The target is a plasmid stabilization system protein from Cyanophyceae.

Target sequence: MTVQFREKALMAYETMPSSQKNRVSKVIKQLDVDKSQSLKSDKLEDTDTWVVRVDPTVRLLFKKTDQGFLIIDIIDRKKEDYS

Starting nanobody, numbered sequentially along the chain: QVQLQESGGGLVQAGGSLRLSCAASGRFFELLVFGWYRQAPGKEREFVATISISGRTDYADSVKGRFTISRDNAKNTVYLQMNSLKPEDTAVYYCAAIIPRERGISGRSPSDYRYWGQGTQVTVSS

All structures and binding effects described here are computed predictions, not measurements.

Per the model, R27N/P100L/I105Q probably lowers affinity for the target sharply. In the starting binder, Arg27 in CDR1 forms a salt bridge with target Glu14. In CDR3, Pro100 rests against target Gln4 and Phe5 and makes a main-chain hydrogen bond with the latter, while Ile105 has no stable contact. The mutant cannot be placed reliably. Losing the arginine's charge or the proline's rigidity could each contribute, and the starting sequence remains the current lead.

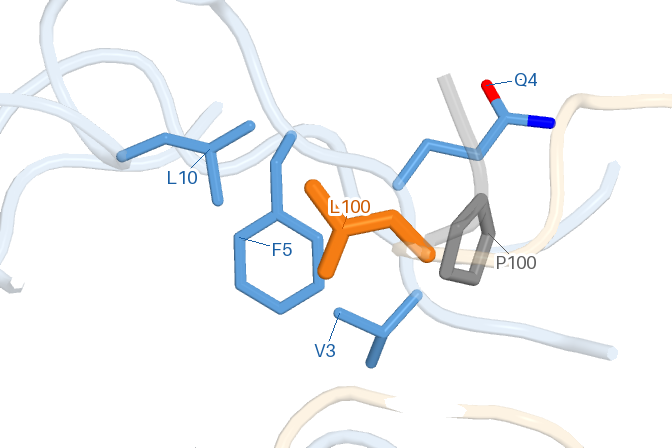
P100L overlaid on the starting pose near target Gln4 and Phe5, with the old side chain gray, the new one orange and target residues blue. Each close-up shows one of several predicted models, with close polar atoms joined by dashes; some don't hold up in repeat predictions, and the text doesn't count them.

With mutant L31W, predicted target binding is diminished. Binder Leu31 in CDR1 sits against a hydrophobic patch formed by target Phe5, Tyr13 and Ile28. Tryptophan is also hydrophobic, but its double ring may be too bulky for this spot, although there is no dependable bound structure to show a clash.

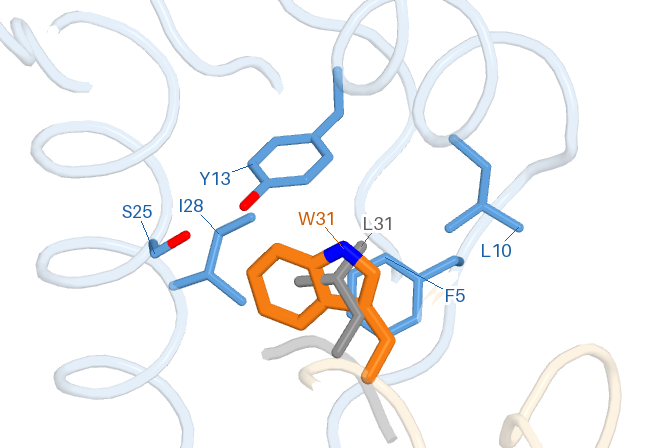
L31W among target Phe5, Leu10, Tyr13, Ser25 and Ile28.

Here I99V/R101Y/E102Y, all in CDR3, greatly lowers predicted binding. In the current lead, Ile99 touches target Leu10, Arg101 pairs with target Glu7, and Glu102 grazes target Gln4. Valine shortens the hydrophobic side chain, and the tyrosines replace flexible, charged groups with neutral rings. The mutant's position on the target is uncertain, and no single mutation can be blamed.

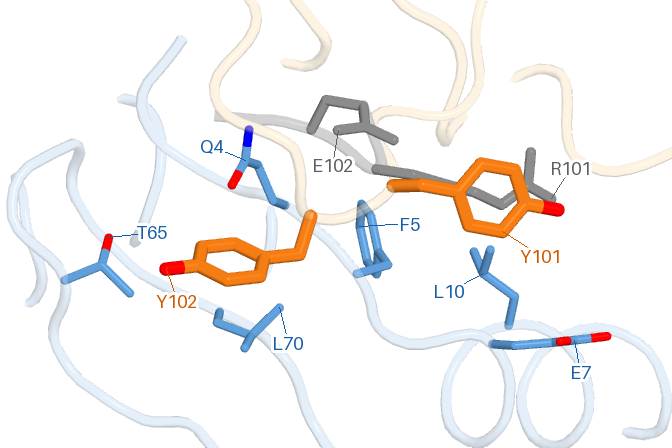
R101Y and E102Y near target Gln4, Phe5, Glu7, Leu10 and Leu70.

If R27Y/P100V/G104Q is engineered into this binder, the target is expected to find it a much looser partner. The design again removes the binder's charged partner for target Glu14 and its proline against target Phe5. It also adds a side chain at binder Gly104, which skims target Gln4 and Gln67. No clear binding mode emerges, but the overlap with the first design casts suspicion on positions 27 and 100.

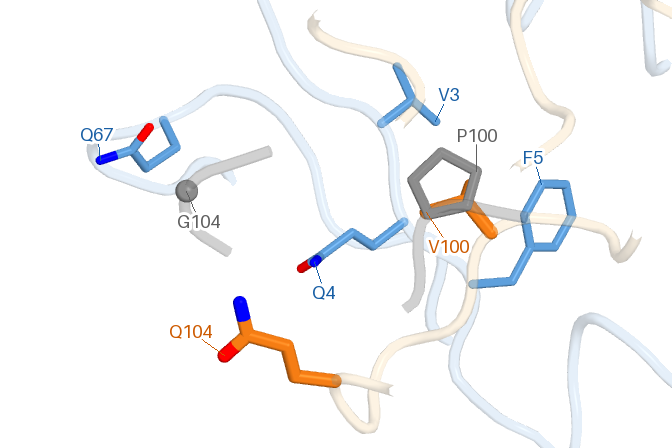
P100V and G104Q beside target Val3, Gln4, Phe5 and Gln67.

The model suggests that S54D alone greatly lowers affinity. Binder Ser54 in CDR2 lies against target Lys29 and Asp32 and hydrogen-bonds to that aspartate. The mutant has no reliable placement, but repulsion is a likely explanation: a carboxylate replaces a hydrogen-bond donor right beside another carboxylate. The nearby target lysine apparently does not compensate.

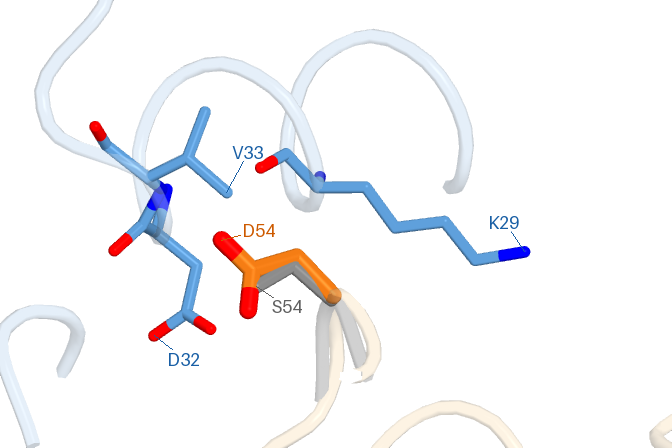
S54D overlaid on the earlier pose beside target Lys29, Asp32 and Val33.

With mutant L31F/S52N/I53L, predicted target binding is enhanced. Binder Phe31 keeps the leucine's contacts with target Phe5, Tyr13 and Ile28 and also reaches Ser25. In CDR2, Asn52 preserves the hydrogen bond to target Asp32, while Leu53 trades packing on target Phe5 for light contacts over a wider area. Binder Glu30 gives up its hydrogen bond to target Ser25 and settles against target Tyr13, and binder Ser54 loses its backbone hydrogen bond to target Asp32.

A phenyl ring may fill the hydrophobic patch better than leucine without the bulk of tryptophan, though this design does not isolate it. All three mutations carry forward as the current lead.

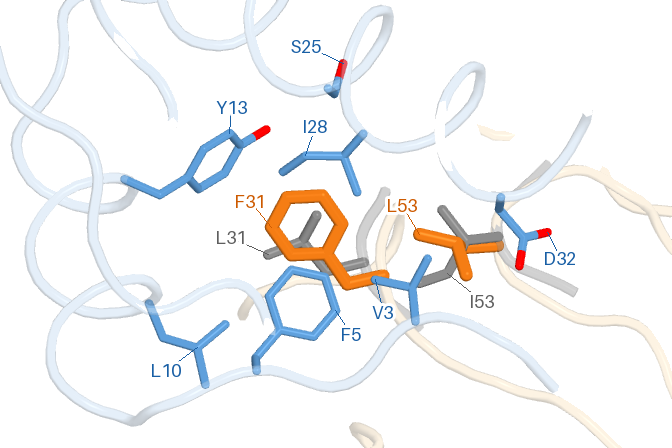
L31F and I53L with target Val3, Phe5, Tyr13, Ser25, Ile28 and Asp32.

Here F31N/R101G lowers modelled binding steeply. Asparagine puts a small polar amide where the binder's ring covered the hydrophobic patch, and glycine removes the side chain that paired with target Glu7. Either could be costly, and the model cannot settle on a bound arrangement.

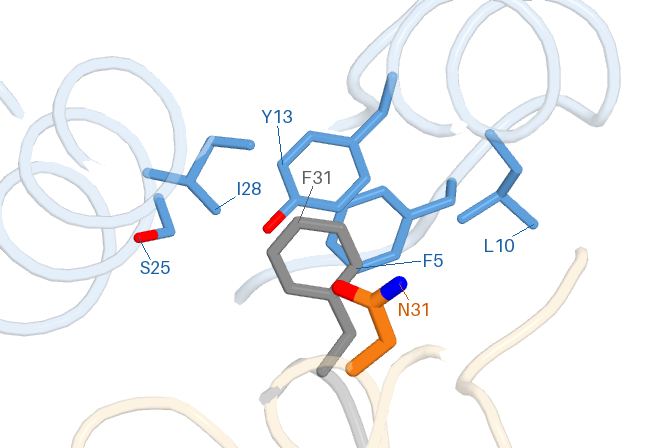
F31N overlaid on the earlier pose among target Phe5, Leu10, Tyr13 and Ile28.

If D58N/G104S is introduced, the target is predicted to find the binder a tighter partner. Position 58 in CDR2 makes no lasting target contact before or after. Binder Ser104 brushes target Gln4, where glycine also brushed Gln67. Elsewhere, binder Arg56 gains contact with target Met1 and loses a hydrogen bond to the backbone of target Val33, and binder Pro100 stops packing against target Phe5. These shifts do not readily explain the gain. Both mutations join the current lead.

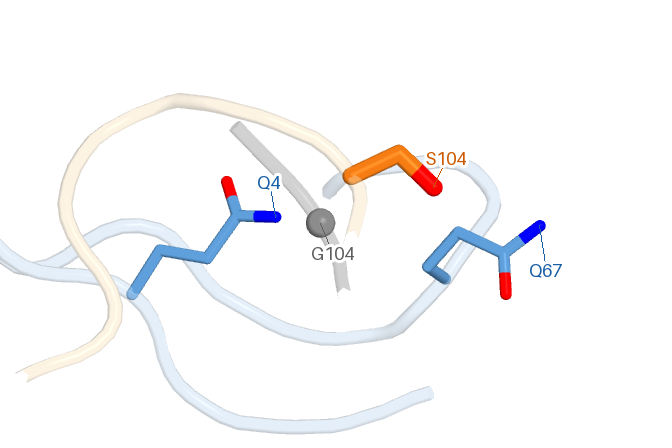
G104S next to target Gln4 and Gln67.

Per the model, F31L/R56I probably lowers affinity. In the current lead, Phe31 spans target Phe5, Leu10, Tyr13, Ser25 and Ile28, whereas leucine reaches only Phe5 and Tyr13. Binder Arg56 in CDR2 touches target Met1 and holds target Asp32 through a salt bridge and a hydrogen bond to its backbone; isoleucine merely grazes that aspartate. Binder Glu30 also moves from target Tyr13 back to Ser25. Reduced hydrophobic coverage and the missing charge are both plausible causes.

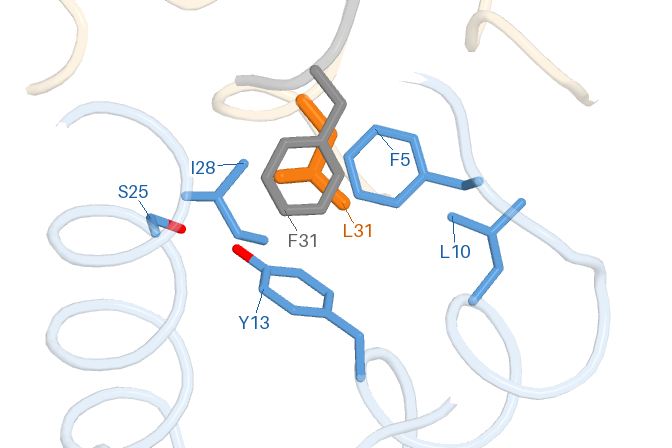
F31L facing target Phe5, Leu10, Tyr13, Ser25 and Ile28.

With mutant R27H/R103A, computed target binding is greatly diminished. Histidine, shorter than arginine and mostly neutral, hardly reaches target Glu14, and the salt bridge disappears. Binder Ala103 retains the arginine's backbone hydrogen bond to target Gln4. Binder Glu30 stops packing against target Tyr13, while binder Pro100 and Arg101 gain contacts with target Phe5 and Gln4, respectively. The broken salt bridge is the likeliest cause, though R27H is not tested alone.

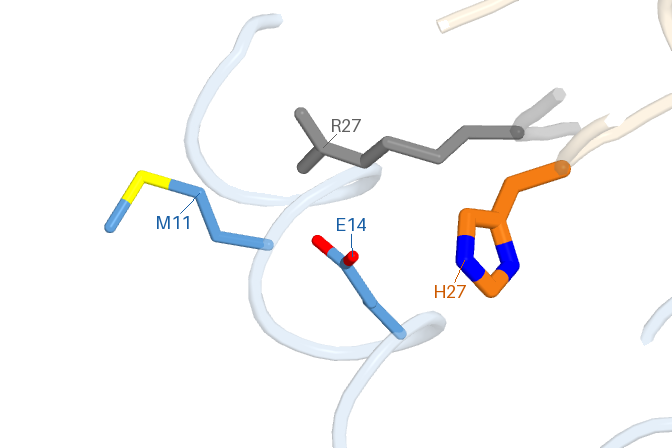
R27H beside target Met11 and Glu14.

Here F31M/I99S/R101Y strongly lowers predicted binding. The binder exchanges its ring on the hydrophobic patch for a flexible chain, its isoleucine against target Leu10 for a small polar residue, and its partner for target Glu7 for a neutral ring. Without a trustworthy model of the mutant complex, it is unclear which contacts survive.

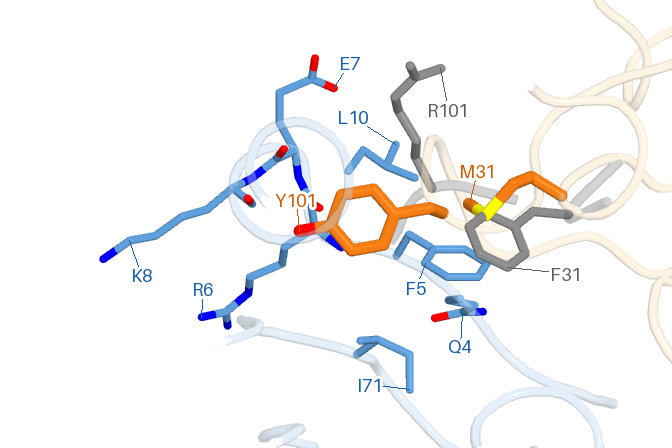
F31M and R101Y overlaid on the earlier pose near target Phe5, Arg6, Glu7 and Leu10.

If E102W is engineered into the binder, the target is expected to find it a looser partner. In the current lead, Glu102 forms a salt bridge with target Arg6 and lies against target Leu70. Tryptophan packs against the arginine but gives up both the charge pairing and the leucine contact. Aromatic rings can interact well with arginine, yet this single mutation suggests that an acidic side chain suits the site better.

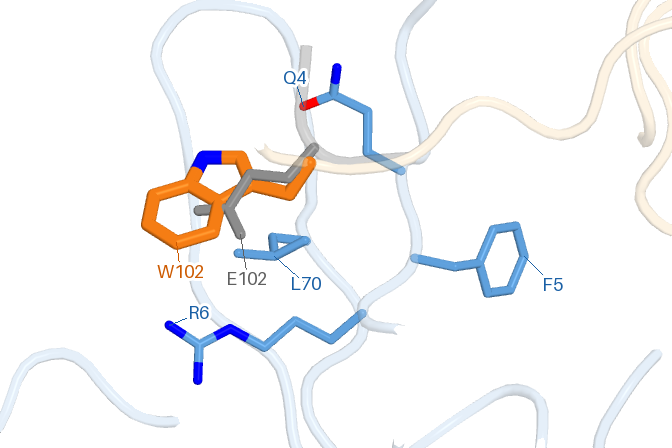
E102W with target Gln4, Phe5, Arg6 and Leu70.

According to the model, L53Y probably lowers affinity by a wide margin. Binder Leu53 now nestles against target Val3 and Asp32, flanked by CDR2 residues that hydrogen-bond to that aspartate. A longer, rigid tyrosine may not fit without displacing them, although the mutant's placement is too uncertain to confirm this.

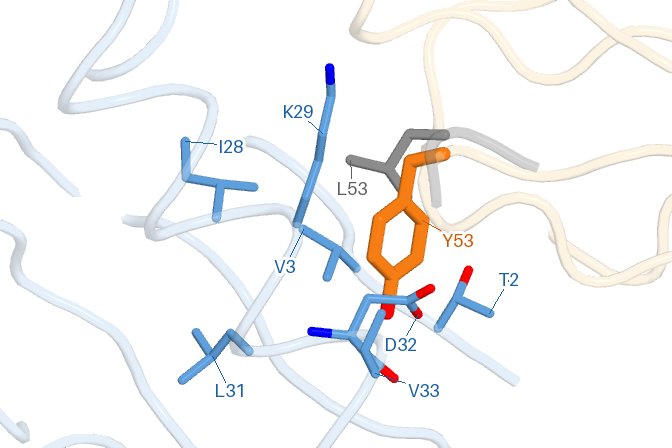
L53Y overlaid on the earlier pose near target Val3, Ile28, Lys29 and Asp32.

With mutant F28M/L53I/S104A, predicted target binding is sharply diminished. Binder Met28 in CDR1 touches target Leu10, Tyr13 and Glu14, as phenylalanine did. Binder Ile53 still meets target Val3 and Asp32, and Ala104 lightly touches target Gln4 and Gln67. Elsewhere, binder Ile99 gains contact with target Phe5, while binder Arg56 loses its salt bridge to target Asp32. That loss may matter, but such similar contacts leave the size of the drop largely unexplained.

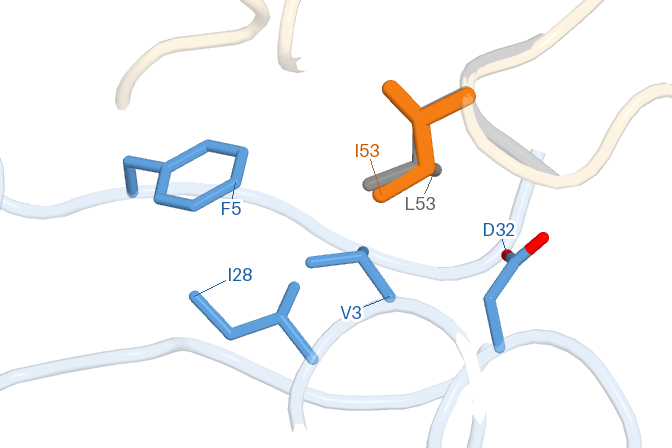
L53I among target Val3, Phe5, Ile28 and Asp32.

Here F28R/P100S/R101L lowers computed binding. Binder Arg28 forms salt bridges with target Glu7 and Glu14 but lacks the phenylalanine's contact with target Tyr13. Binder Leu101 lies against target Phe5 instead of pairing with Glu7. Binder Ser100 keeps the main-chain hydrogen bond to target Phe5, so that bond does not require proline, and binder Glu102 gains a similar one. In CDR2, Leu53 and Arg56 lose packing against target Asp32 and Met1, respectively. The new interactions apparently do not make up for those lost.

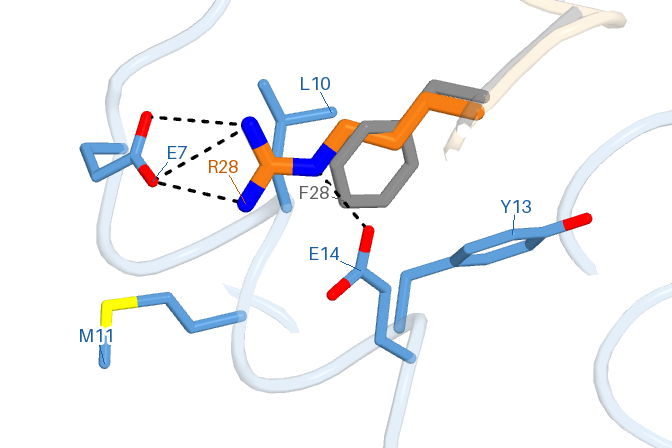
F28R beside target Glu7, Leu10, Met11, Tyr13 and Glu14.

If R103N is engineered into CDR3, the target is predicted to find the binder a tighter partner. Asn103 only grazes target Gln4, losing the arginine's backbone hydrogen bond, but binder Ser104 now supplies such a bond. Binder Glu102 gains a main-chain hydrogen bond with target Phe5, binder Pro100 shifts its packing from target Gln4 to Phe5, and binder Arg56 leaves target Met1. The benefit seems indirect, perhaps because asparagine lets the loop lie better along the target's strand. R103N joins the current lead.

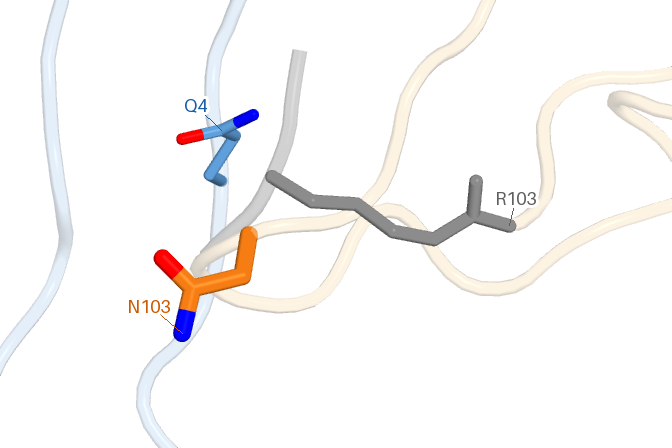
R103N next to target Gln4.

Per the model, F31L/S54N/E102V probably lowers affinity severely. The design shrinks the binder's side chain on the hydrophobic patch, enlarges the serine that hydrogen-bonds to target Asp32, and removes the charge that pairs with target Arg6. No convincing complex is obtained. Earlier designs suggest that each position is sensitive, so the loss cannot be assigned to one mutation.

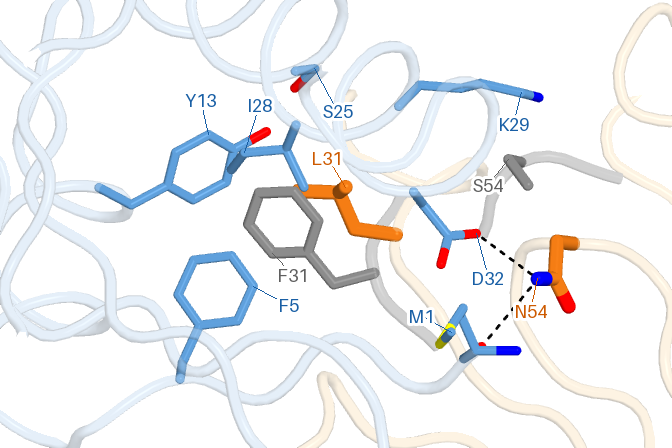
F31L and S54N with target Phe5, Tyr13, Ile28, Lys29 and Asp32.

The best design overall carries L31F/S52N/I53L/D58N/R103N/G104S. It is predicted to bind far better than the starting nanobody, and its interface is modelled with confidence.

Final sequence: QVQLQESGGGLVQAGGSLRLSCAASGRFFEFLVFGWYRQAPGKEREFVATINLSGRTNYADSVKGRFTISRDNAKNTVYLQMNSLKPEDTAVYYCAAIIPRENSISGRSPSDYRYWGQGTQVTVSS

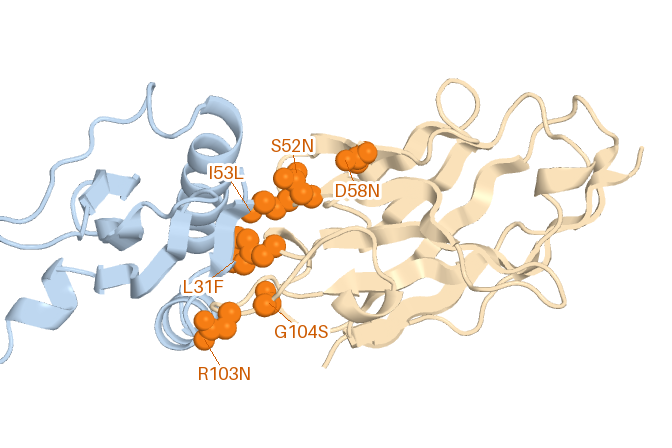
The final complex, with the target pale blue, the binder pale orange and side chains that differ from the start as orange spheres.

The predictions favor a binder with a hydrophobic center surrounded by matched charges. In CDR1, Phe28 covers target Leu10, Met11, Tyr13 and Glu14, while Phe31 fills the patch around target Phe5 and Ile28. Binder Glu30 hydrogen-bonds to target Tyr13, and Ile99 adds aliphatic contact with target Leu10. Around them, binder Arg27, Arg56, Arg101 and Glu102 pair with target Glu14, Asp32, Glu7 and Arg6, respectively.

In CDR2, the models favor compact, neutral hydrogen-bond donors facing target Asp32, namely Asn52 and Ser54, with leucine between them. In CDR3, they favor backbone hydrogen bonds from Pro100, Glu102 and Ser104 to the target strand at Gln4 and Phe5, with asparagine rather than arginine at binder position 103.

The clearest things to avoid, each predicted to be harmful alone, are tryptophan at binder position 31 or 102, tyrosine at 53 and aspartate at 54. Every design that replaces one of the binder's salt-bridging residues also has weaker predicted binding, although most of that evidence comes from combined mutations.